# Mutating a nanobody against a dynein light chain

The target was a dynein light chain from Oligohymenophorea, with this sequence: MENKDDRNKISVKGLDMTTDMEADAYEIALKALDRFSIEKDMAQYIKNEFDRLHEKYWHCIVGKQFGSSVTHDSKHYIYFYIGEMSFLLYRFG

The starting binder was a 123-residue nanobody: QVQLQESGGGLVQAGGSLRLSCAASERISSLKSMGWFRQAPGREREFLAQIYISGGYTYYAESVKDRTTISRDNAKNTVYLEMNNLNADDTGIYFCAAASRFAAGRPSRYLYWGQGTQVTVSS

Co-folded model of the target and the binder:
Amino acid sequence: MENKDDRNKISVKGLDMTTDMEADAYEIALKALDRFSIEKDMAQYIKNEFDRLHEKYWHCIVGKQFGSSVTHDSKHYIYFYIGEMSFLLYRFG
Amino acid sequence: QVQLQESGGGLVQAGGSLRLSCAASERISSLKSMGWFRQAPGREREFLAQIYISGGYTYYAESVKDRTTISRDNAKNTVYLEMNNLNADDTGIYFCAAASRFAAGRPSRYLYWGQGTQVTVSS
């Protein structure tokens, strides 16, 4: 049987972000997972919180399987997993 | 206010394992994370692992993730660190720490620190 610990493991796959902003990304993504069951609603929540906290315009994609290629502002990019769910969060514009 | 007490250190053979415990003196609902650091002589404090108390989410330093496990016993207000396949580079003082938010590997975000427990790996 798979260990429940794999579902709770945070793994960073790409990072160009300040330390404080990075901590916000994890905490806000955890809140999104707790509050919503649909990936689109999680992404909207995370994007809206980052626009409020860290200046517009942020973009967020949440899902279990996707490829991505984006342009982002320097120090405004993170790509990470919480368990099997992946989160792409970046600012551009 | 919060006191953290590490235990389980000592002399360990190379290739062996360690299991450390960190007991908090009281339960504080504002604490969100507990983590482990270590410090070798003459070096900076190194992050090992963090557990986010709500939901038990874990975060590991890349260098040790393959052989390290952080876990907790909520009933005893205790966090554990297990590390396998030890070598001489694992010798140092191991510290437990606690934070009021997700802190990851940033020592400045941890508000409370234990006194540390010595782990010495013999070859």
């Amino acid at each position: 049987m798979e260990n429940k610990d794999d579902r709770n493991k945070i793994s960073v796959k790409g990072l160009d972000m300040t330390t404080d902003m990075e901590a916000d990304a994890y905490e806000i993504a955890l809140k999104a997972l707790d509050r919503f069951s649909i990936e689109k609603d999680m992404a909207q929540y995370i994007k809206n919180e980052f626009d409020r906290l860290h200046e517009k315009y942020w973009h967020c994609i949440v899902g279990k399987q996707f490829g991505s290629s984006v342009t982002h502002d320097s120090k405004h990019y993170i790509y990470f997993y919480i368990g099997e769910m992946s989160f792409l969060l970046y600012r551009f514009g | 206010q919060v006191q953290l007490q590490e235990s389980g250190g000592g002399l360990v053979q190379a290739g062996g394992s360690l299991r450390l415990s960190c007991a908090a003196s009281e339960r504080i609902s504002s604490l969100k994370s507990m983590g482990w650091f270590r410090q070798a002589p003459g070096r900076e404090r190194e992050f090992l692992a963090q557990i986010y108390i709500s939901g038990g989410y874990t975060y590991y330093a890349e260098s040790v993730k393959d052989r390290t496990t952080i876990s907790r016993d909520n009933a005893k207000n205790t966090v554990y660190l297990e590390m396998n396949n030890l070598n001489a580079d694992d010798t140092g003082i191991y510290f437990c720490a606690a934070a009021s938010r997700f802190a990851a590997g940033r020592p400045s975000r941890y508000l409370y620190w234990g006194q540390g427990t010595q782990v010495t790996v013999s070859s």

Residues are numbered sequentially along each chain, not by an antibody scheme. All structures and binding outcomes here were computed, and none were measured.

The site spanned the target's helical residues from T19 to D34, including acidic D20, E22, D24 and E27, along with loop residues N8 and K9 and strand residue I10. The binder's CDR2 lay along N8 to I10 and reached L30, while its CDR3 faced the helical surface. Each round tested one mutation against the reference, meaning the best design so far.

## 1. Position 104 in CDR3

Consider A to V at position 104: predicted affinity fell below that of the starting design. The alanine had no consistent contact, whereas valine rested against target E22, A23 and Y26. Elsewhere, binder K65 came near target K13. Repulsion between these positive charges may have offset the added packing.

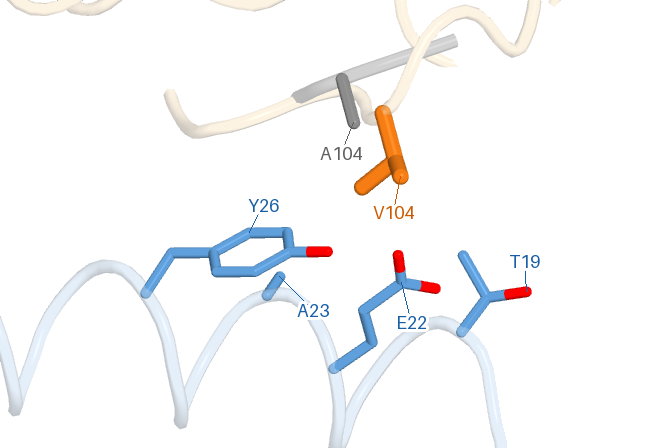
A to V at position 104 (old side chain gray, new orange), with target T19, E22, A23 and Y26 in blue. In every panel, a dashed line is a polar contact in that particular model; the text counts only contacts that most of the models share.

## 2. Position 102 in CDR3

The verdict on F to Y at position 102 was reduced predicted binding. Phenylalanine had nestled among target I10, Y26, E27 and L30, with a backbone hydrogen bond to E27. The tyrosine variant could not be placed reliably, perhaps because its hydroxyl was unwelcome in this partly nonpolar spot.

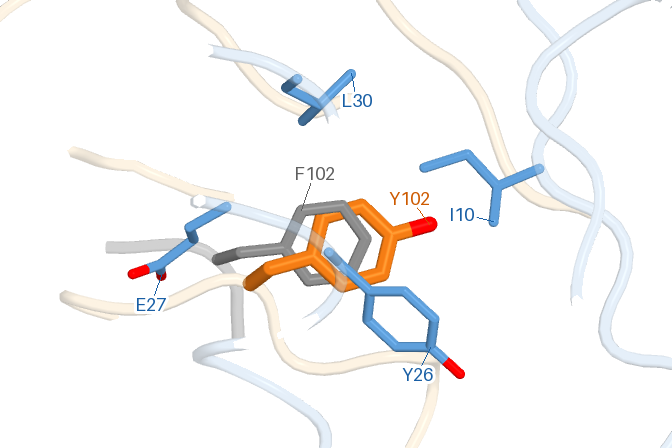
F to Y at position 102, with target I10, Y26, E27 and L30.

## 3. Position 52 in CDR2

It seemed that Y to M at position 52 gave a binder predicted to hold the target less strongly. Tyrosine had leaned on target L30, and the methionine variant had no dependable binding geometry. Methionine is also hydrophobic, so the flat, rigid ring may have mattered.

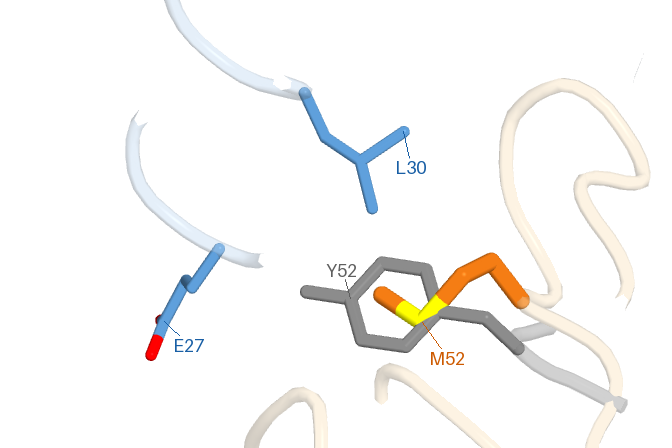
Y to M at position 52, with target E27 and L30.

## 4. Position 59 in CDR2

Following Y to T at position 59, the binder was expected to bind less tightly. Tyrosine had covered target I10. The variant's placement was uncertain, but threonine was plausibly too short to shield that hydrophobic side chain.

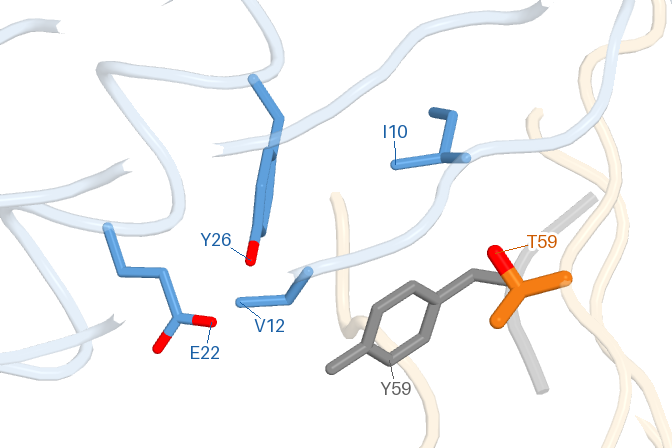
Y to T at position 59, with target I10, V12, E22 and Y26.

## 5. Position 57 in CDR2

Consider Y to A at position 57: predicted affinity rose, and this variant became the reference. Alanine kept tyrosine's contacts with target N8 and L30 but gave up I82. Binder R101 and F102 both gained contact with target A23, while F102 stopped packing against I10 and E27. Removing the bulky ring may have let the binder settle more comfortably.

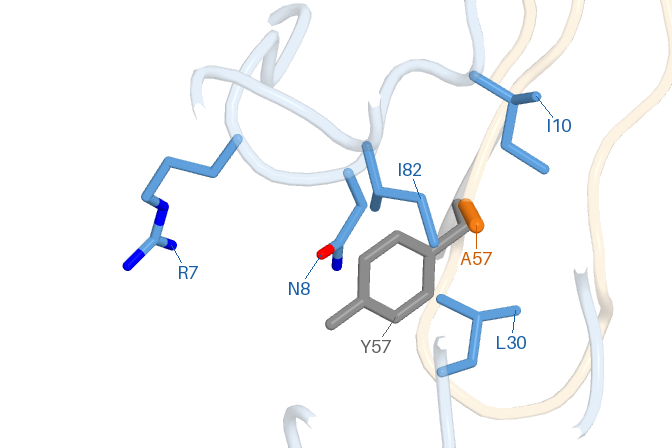
Y to A at position 57, with target R7, N8, I10, L30 and I82.

## 6. Position 102 in CDR3

The verdict on F to Y at position 102, now alongside A57, was greatly reduced predicted binding. Tyrosine kept phenylalanine's contacts with target A23 and Y26 and added I10 and E27, including a backbone hydrogen bond to E27. However, binder R101 lost target A23, and binder R106 lost its hydrogen bond to target T19. Accommodating the hydroxyl may have disturbed the loop.

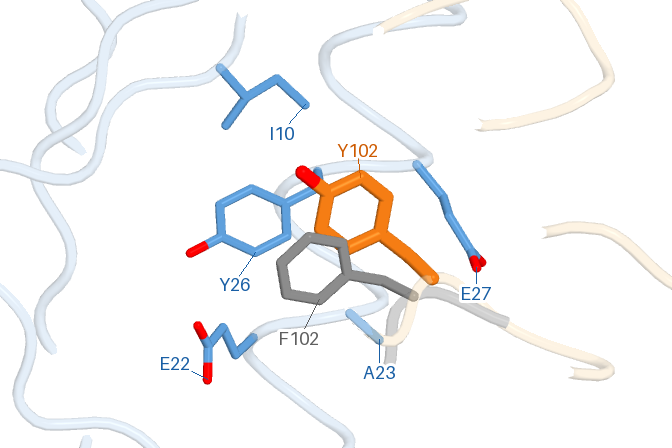
F to Y at position 102, with target I10, E22, A23, Y26 and E27.

## 7. Position 52 in CDR2

It seemed that Y to E at position 52 left the binder far weaker in the prediction, and its position on the target was unresolved. In the reference, the ring lay against target I10, E27 and L30. Glutamate would presumably have put a negative charge beside E27 and two hydrophobic side chains.

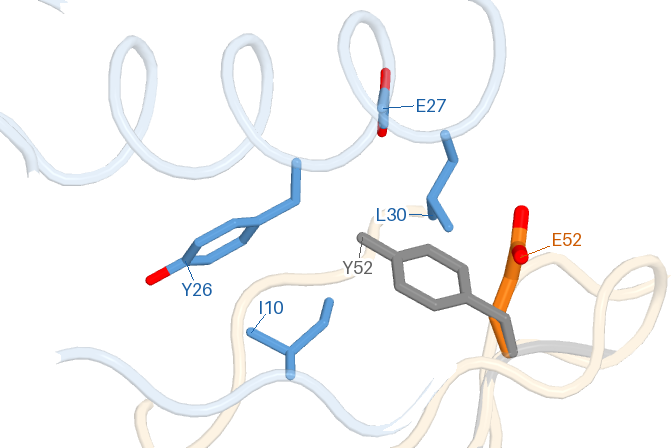
Y to E at position 52, with target I10, Y26, E27 and L30.

## 8. Position 52 in CDR2

Following Y to R at position 52, the binder was expected to bind far less tightly, again without a trustworthy placement. Arginine could in principle have paired with target E27. Since neutral, negative and positive replacements all fared worse, the aromatic ring's fit against target I10 and L30 probably mattered more than charge.

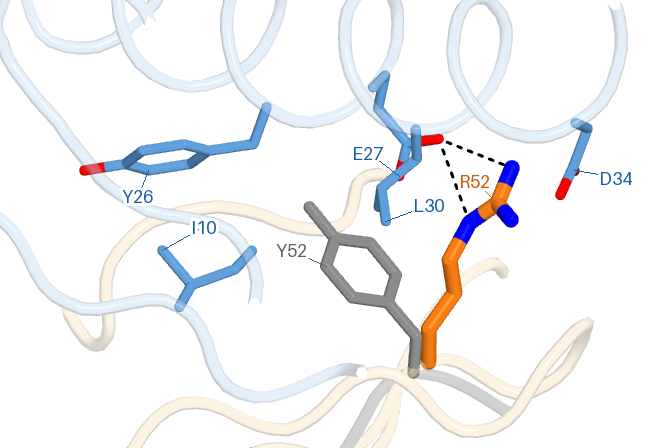
Y to R at position 52, with target I10, Y26, E27, L30 and D34.

## 9. Position 32 in CDR1

Consider K to P at position 32: predicted affinity dropped sharply. Lysine had only grazed target E27, and proline made no lasting contact. So slight a contact hardly explained the drop. Losing a positive charge near E27, or constraining the loop's backbone, may have contributed.

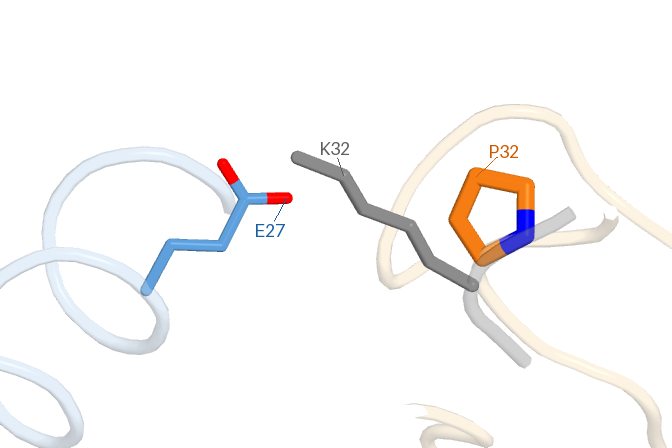
K to P at position 32, with target E27.

## 10. Position 106 in CDR3

The verdict on R to D at position 106 was improved predicted binding, so D106 joined A57 in the reference. Arginine had touched and hydrogen-bonded to target T19 and formed a salt bridge with E22, while aspartate made no persistent contact. The contacts did not explain the gain.

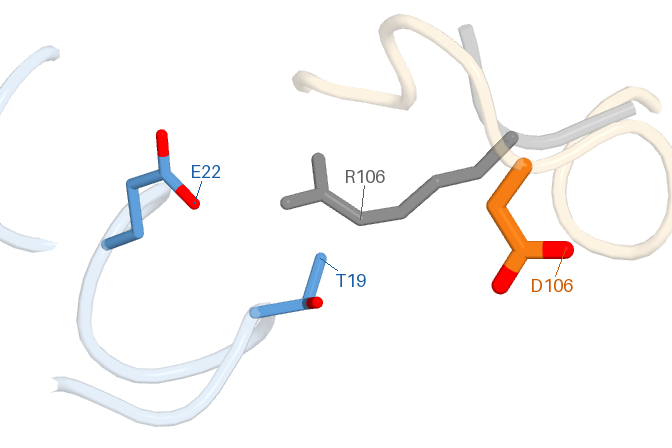
R to D at position 106, with target T19 and E22.

## 11. Position 101 in CDR3

It seemed that R to D at position 101 produced a much weaker predicted binder, with no reliable arrangement on the target. Arginine had rested on target A23 and formed salt bridges with both D24 and E27. Reversing its charge probably turned that attraction into repulsion.

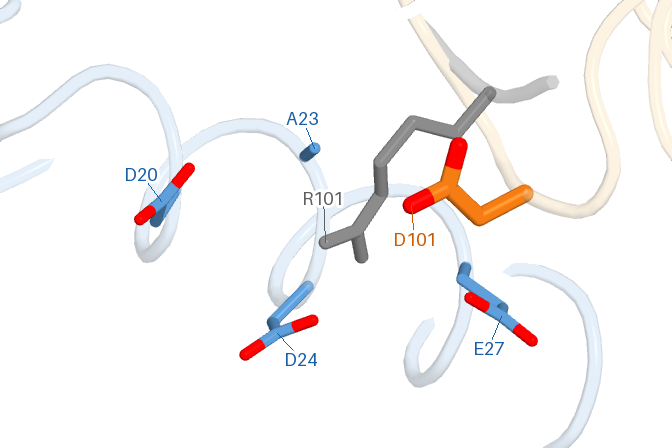
R to D at position 101, with target D20, A23, D24 and E27.

## 12. Position 56 in CDR2

Following G to P at position 56, the binder was expected to bind less tightly. Proline pressed against target N8, which glycine had only brushed. But binder G55 lost its backbone hydrogen bond to N8, and binder Y52 lost target I10. Proline's restricted backbone may have reshaped the loop.

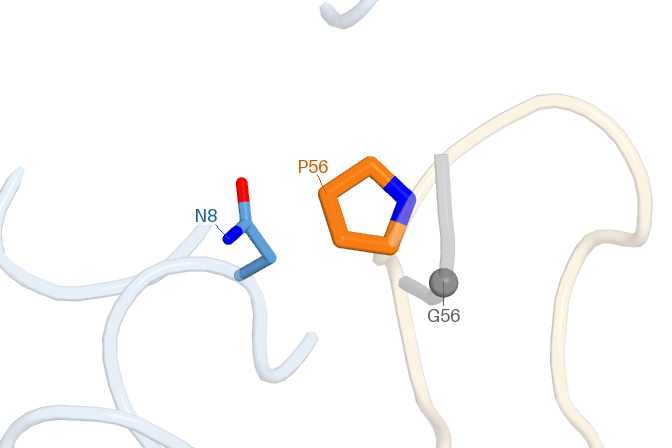
G to P at position 56, with target N8.

## 13. Position 109 in CDR3

Consider R to N at position 109: predicted affinity was lowered substantially. Arginine had lain against target T19 and formed a salt bridge with D20. The shorter, neutral asparagine just skimmed T19, and binder F102 lost contact with target E22. Both reach and positive charge appeared useful here.

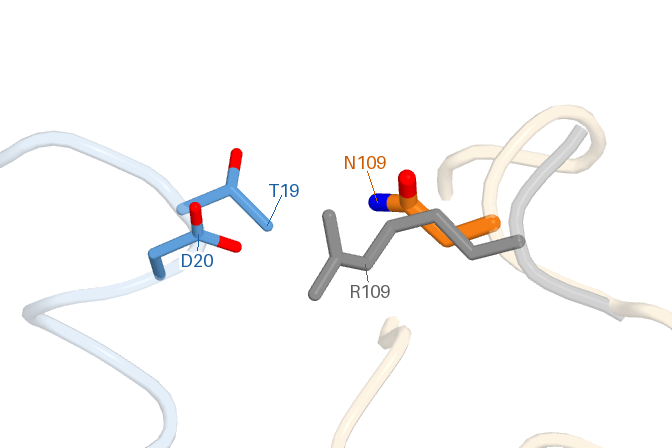
R to N at position 109, with target T19 and D20.

## 14. Position 56 in CDR2

The verdict on G to D at position 56 was reduced predicted binding. Like glycine, aspartate scarcely met target N8. Binder F102 traded target E22 for I10 and a backbone hydrogen bond to E27, while binder Y52 lost I10, as it had with proline here. Both results suggested that the loop needed glycine's backbone freedom.

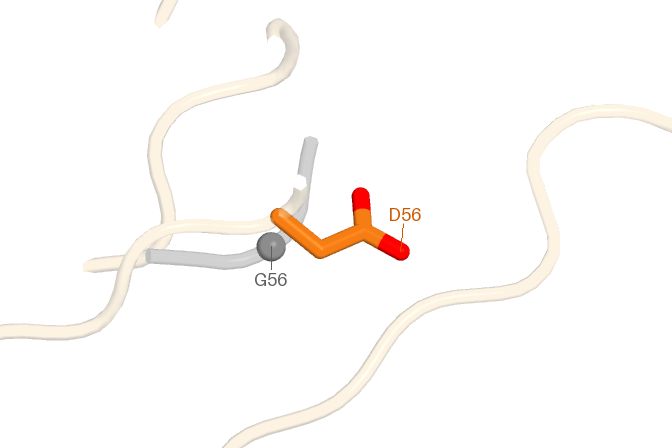
G to D at position 56, with no target residue close enough to be drawn.

## 15. Position 102 in CDR3

It seemed that F to P at position 102 made the predicted binding far weaker, and the modelled complex was uncertain. Phenylalanine had sat against target E22, A23 and Y26. Proline probably could not cover that surface, and it may also have bent CDR3.

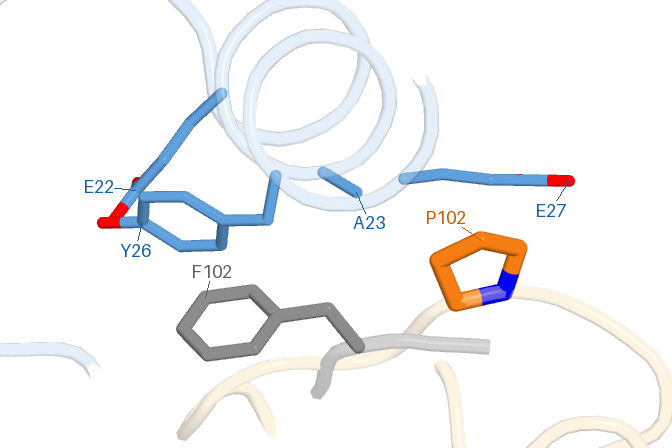
F to P at position 102, with target E22, A23, Y26 and E27.

## 16. Position 55 in CDR2

Following G to W at position 55, the binder was expected to bind more tightly, and W55 entered the reference. Tryptophan kept glycine's backbone hydrogen bond to target N8, spread across E27, L30 and K31, and hydrogen-bonded to D34. Binder Y52 also gained contact with target Y26 and a hydrogen bond to E27. The broad ring, with its NH donor, apparently suited this mixed nonpolar and charged surface.

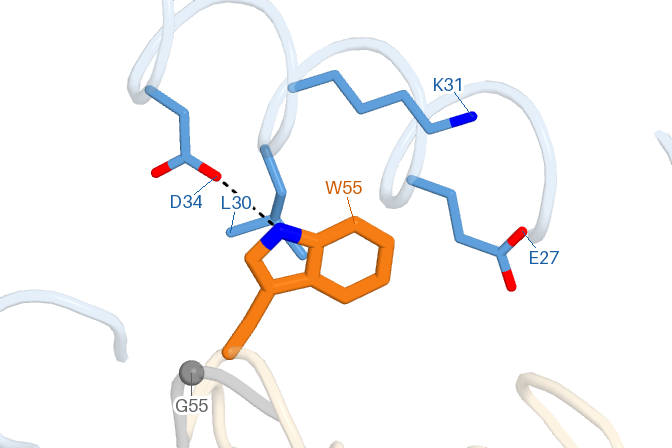
G to W at position 55, with target E27, L30, K31 and D34.

## 17. Position 102 in CDR3

Consider F to Y at position 102, now alongside A57, D106 and W55: predicted affinity fell steeply. Both rings contacted target E22, A23 and Y26. Binder T69 gained contact with target K4, but binder Y52 lost its hydrogen bond to target E27. Tyrosine had now fared worse in three backgrounds, suggesting that its hydroxyl was hard to accommodate here.

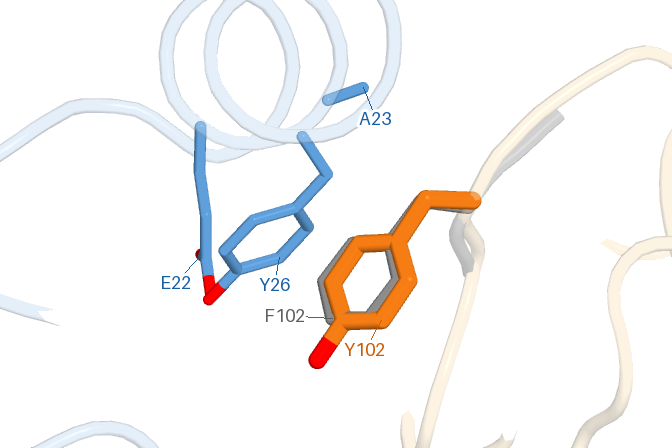
F to Y at position 102, with target E22, A23 and Y26.

## The resulting design

The best design carried Y to A at position 57, R to D at position 106 and G to W at position 55. It had a confidently modelled interface and was predicted to bind far better than the start.

Its sequence was: QVQLQESGGGLVQAGGSLRLSCAASERISSLKSMGWFRQAPGREREFLAQIYISWGATYYAESVKDRTTISRDNAKNTVYLEMNNLNADDTGIYFCAAASRFAAGDPSRYLYWGQGTQVTVSS

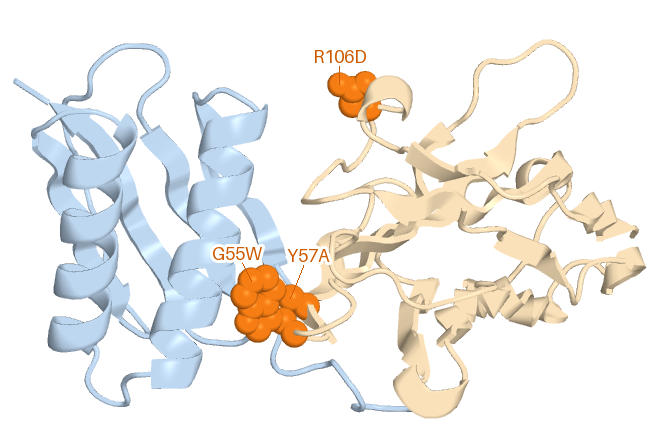
The whole final complex, with the target pale blue, the binder pale orange and the side chains that differ from the start as orange spheres.

## What this target wants

The predictions favored aromatic side chains over the target's nonpolar surface: binder Y52 against I10, Y26, E27 and L30, binder Y59 over I10, and binder F102 against E22, A23 and Y26. They also favored tryptophan at binder position 55, covering target L30 and reaching D34.

Long, positive side chains suited the target's acids, with binder R101 pairing with D24 and E27, R109 with D20, and K32 with E27. Binder position 106 was the exception, where aspartate outperformed arginine.

In CDR2, the predictions favored a small alanine at 57 and glycine at 56, beside binder T58, whose backbone hydrogen-bonded to target N8 and I10.

They argued against replacing the rings at binder positions 52 and 59, adding a hydroxyl at 102, removing the positive charge at 101 or 109, and placing proline at 32, 56 or 102. Extra contacts alone, as with valine at 104, did not ensure better predicted binding.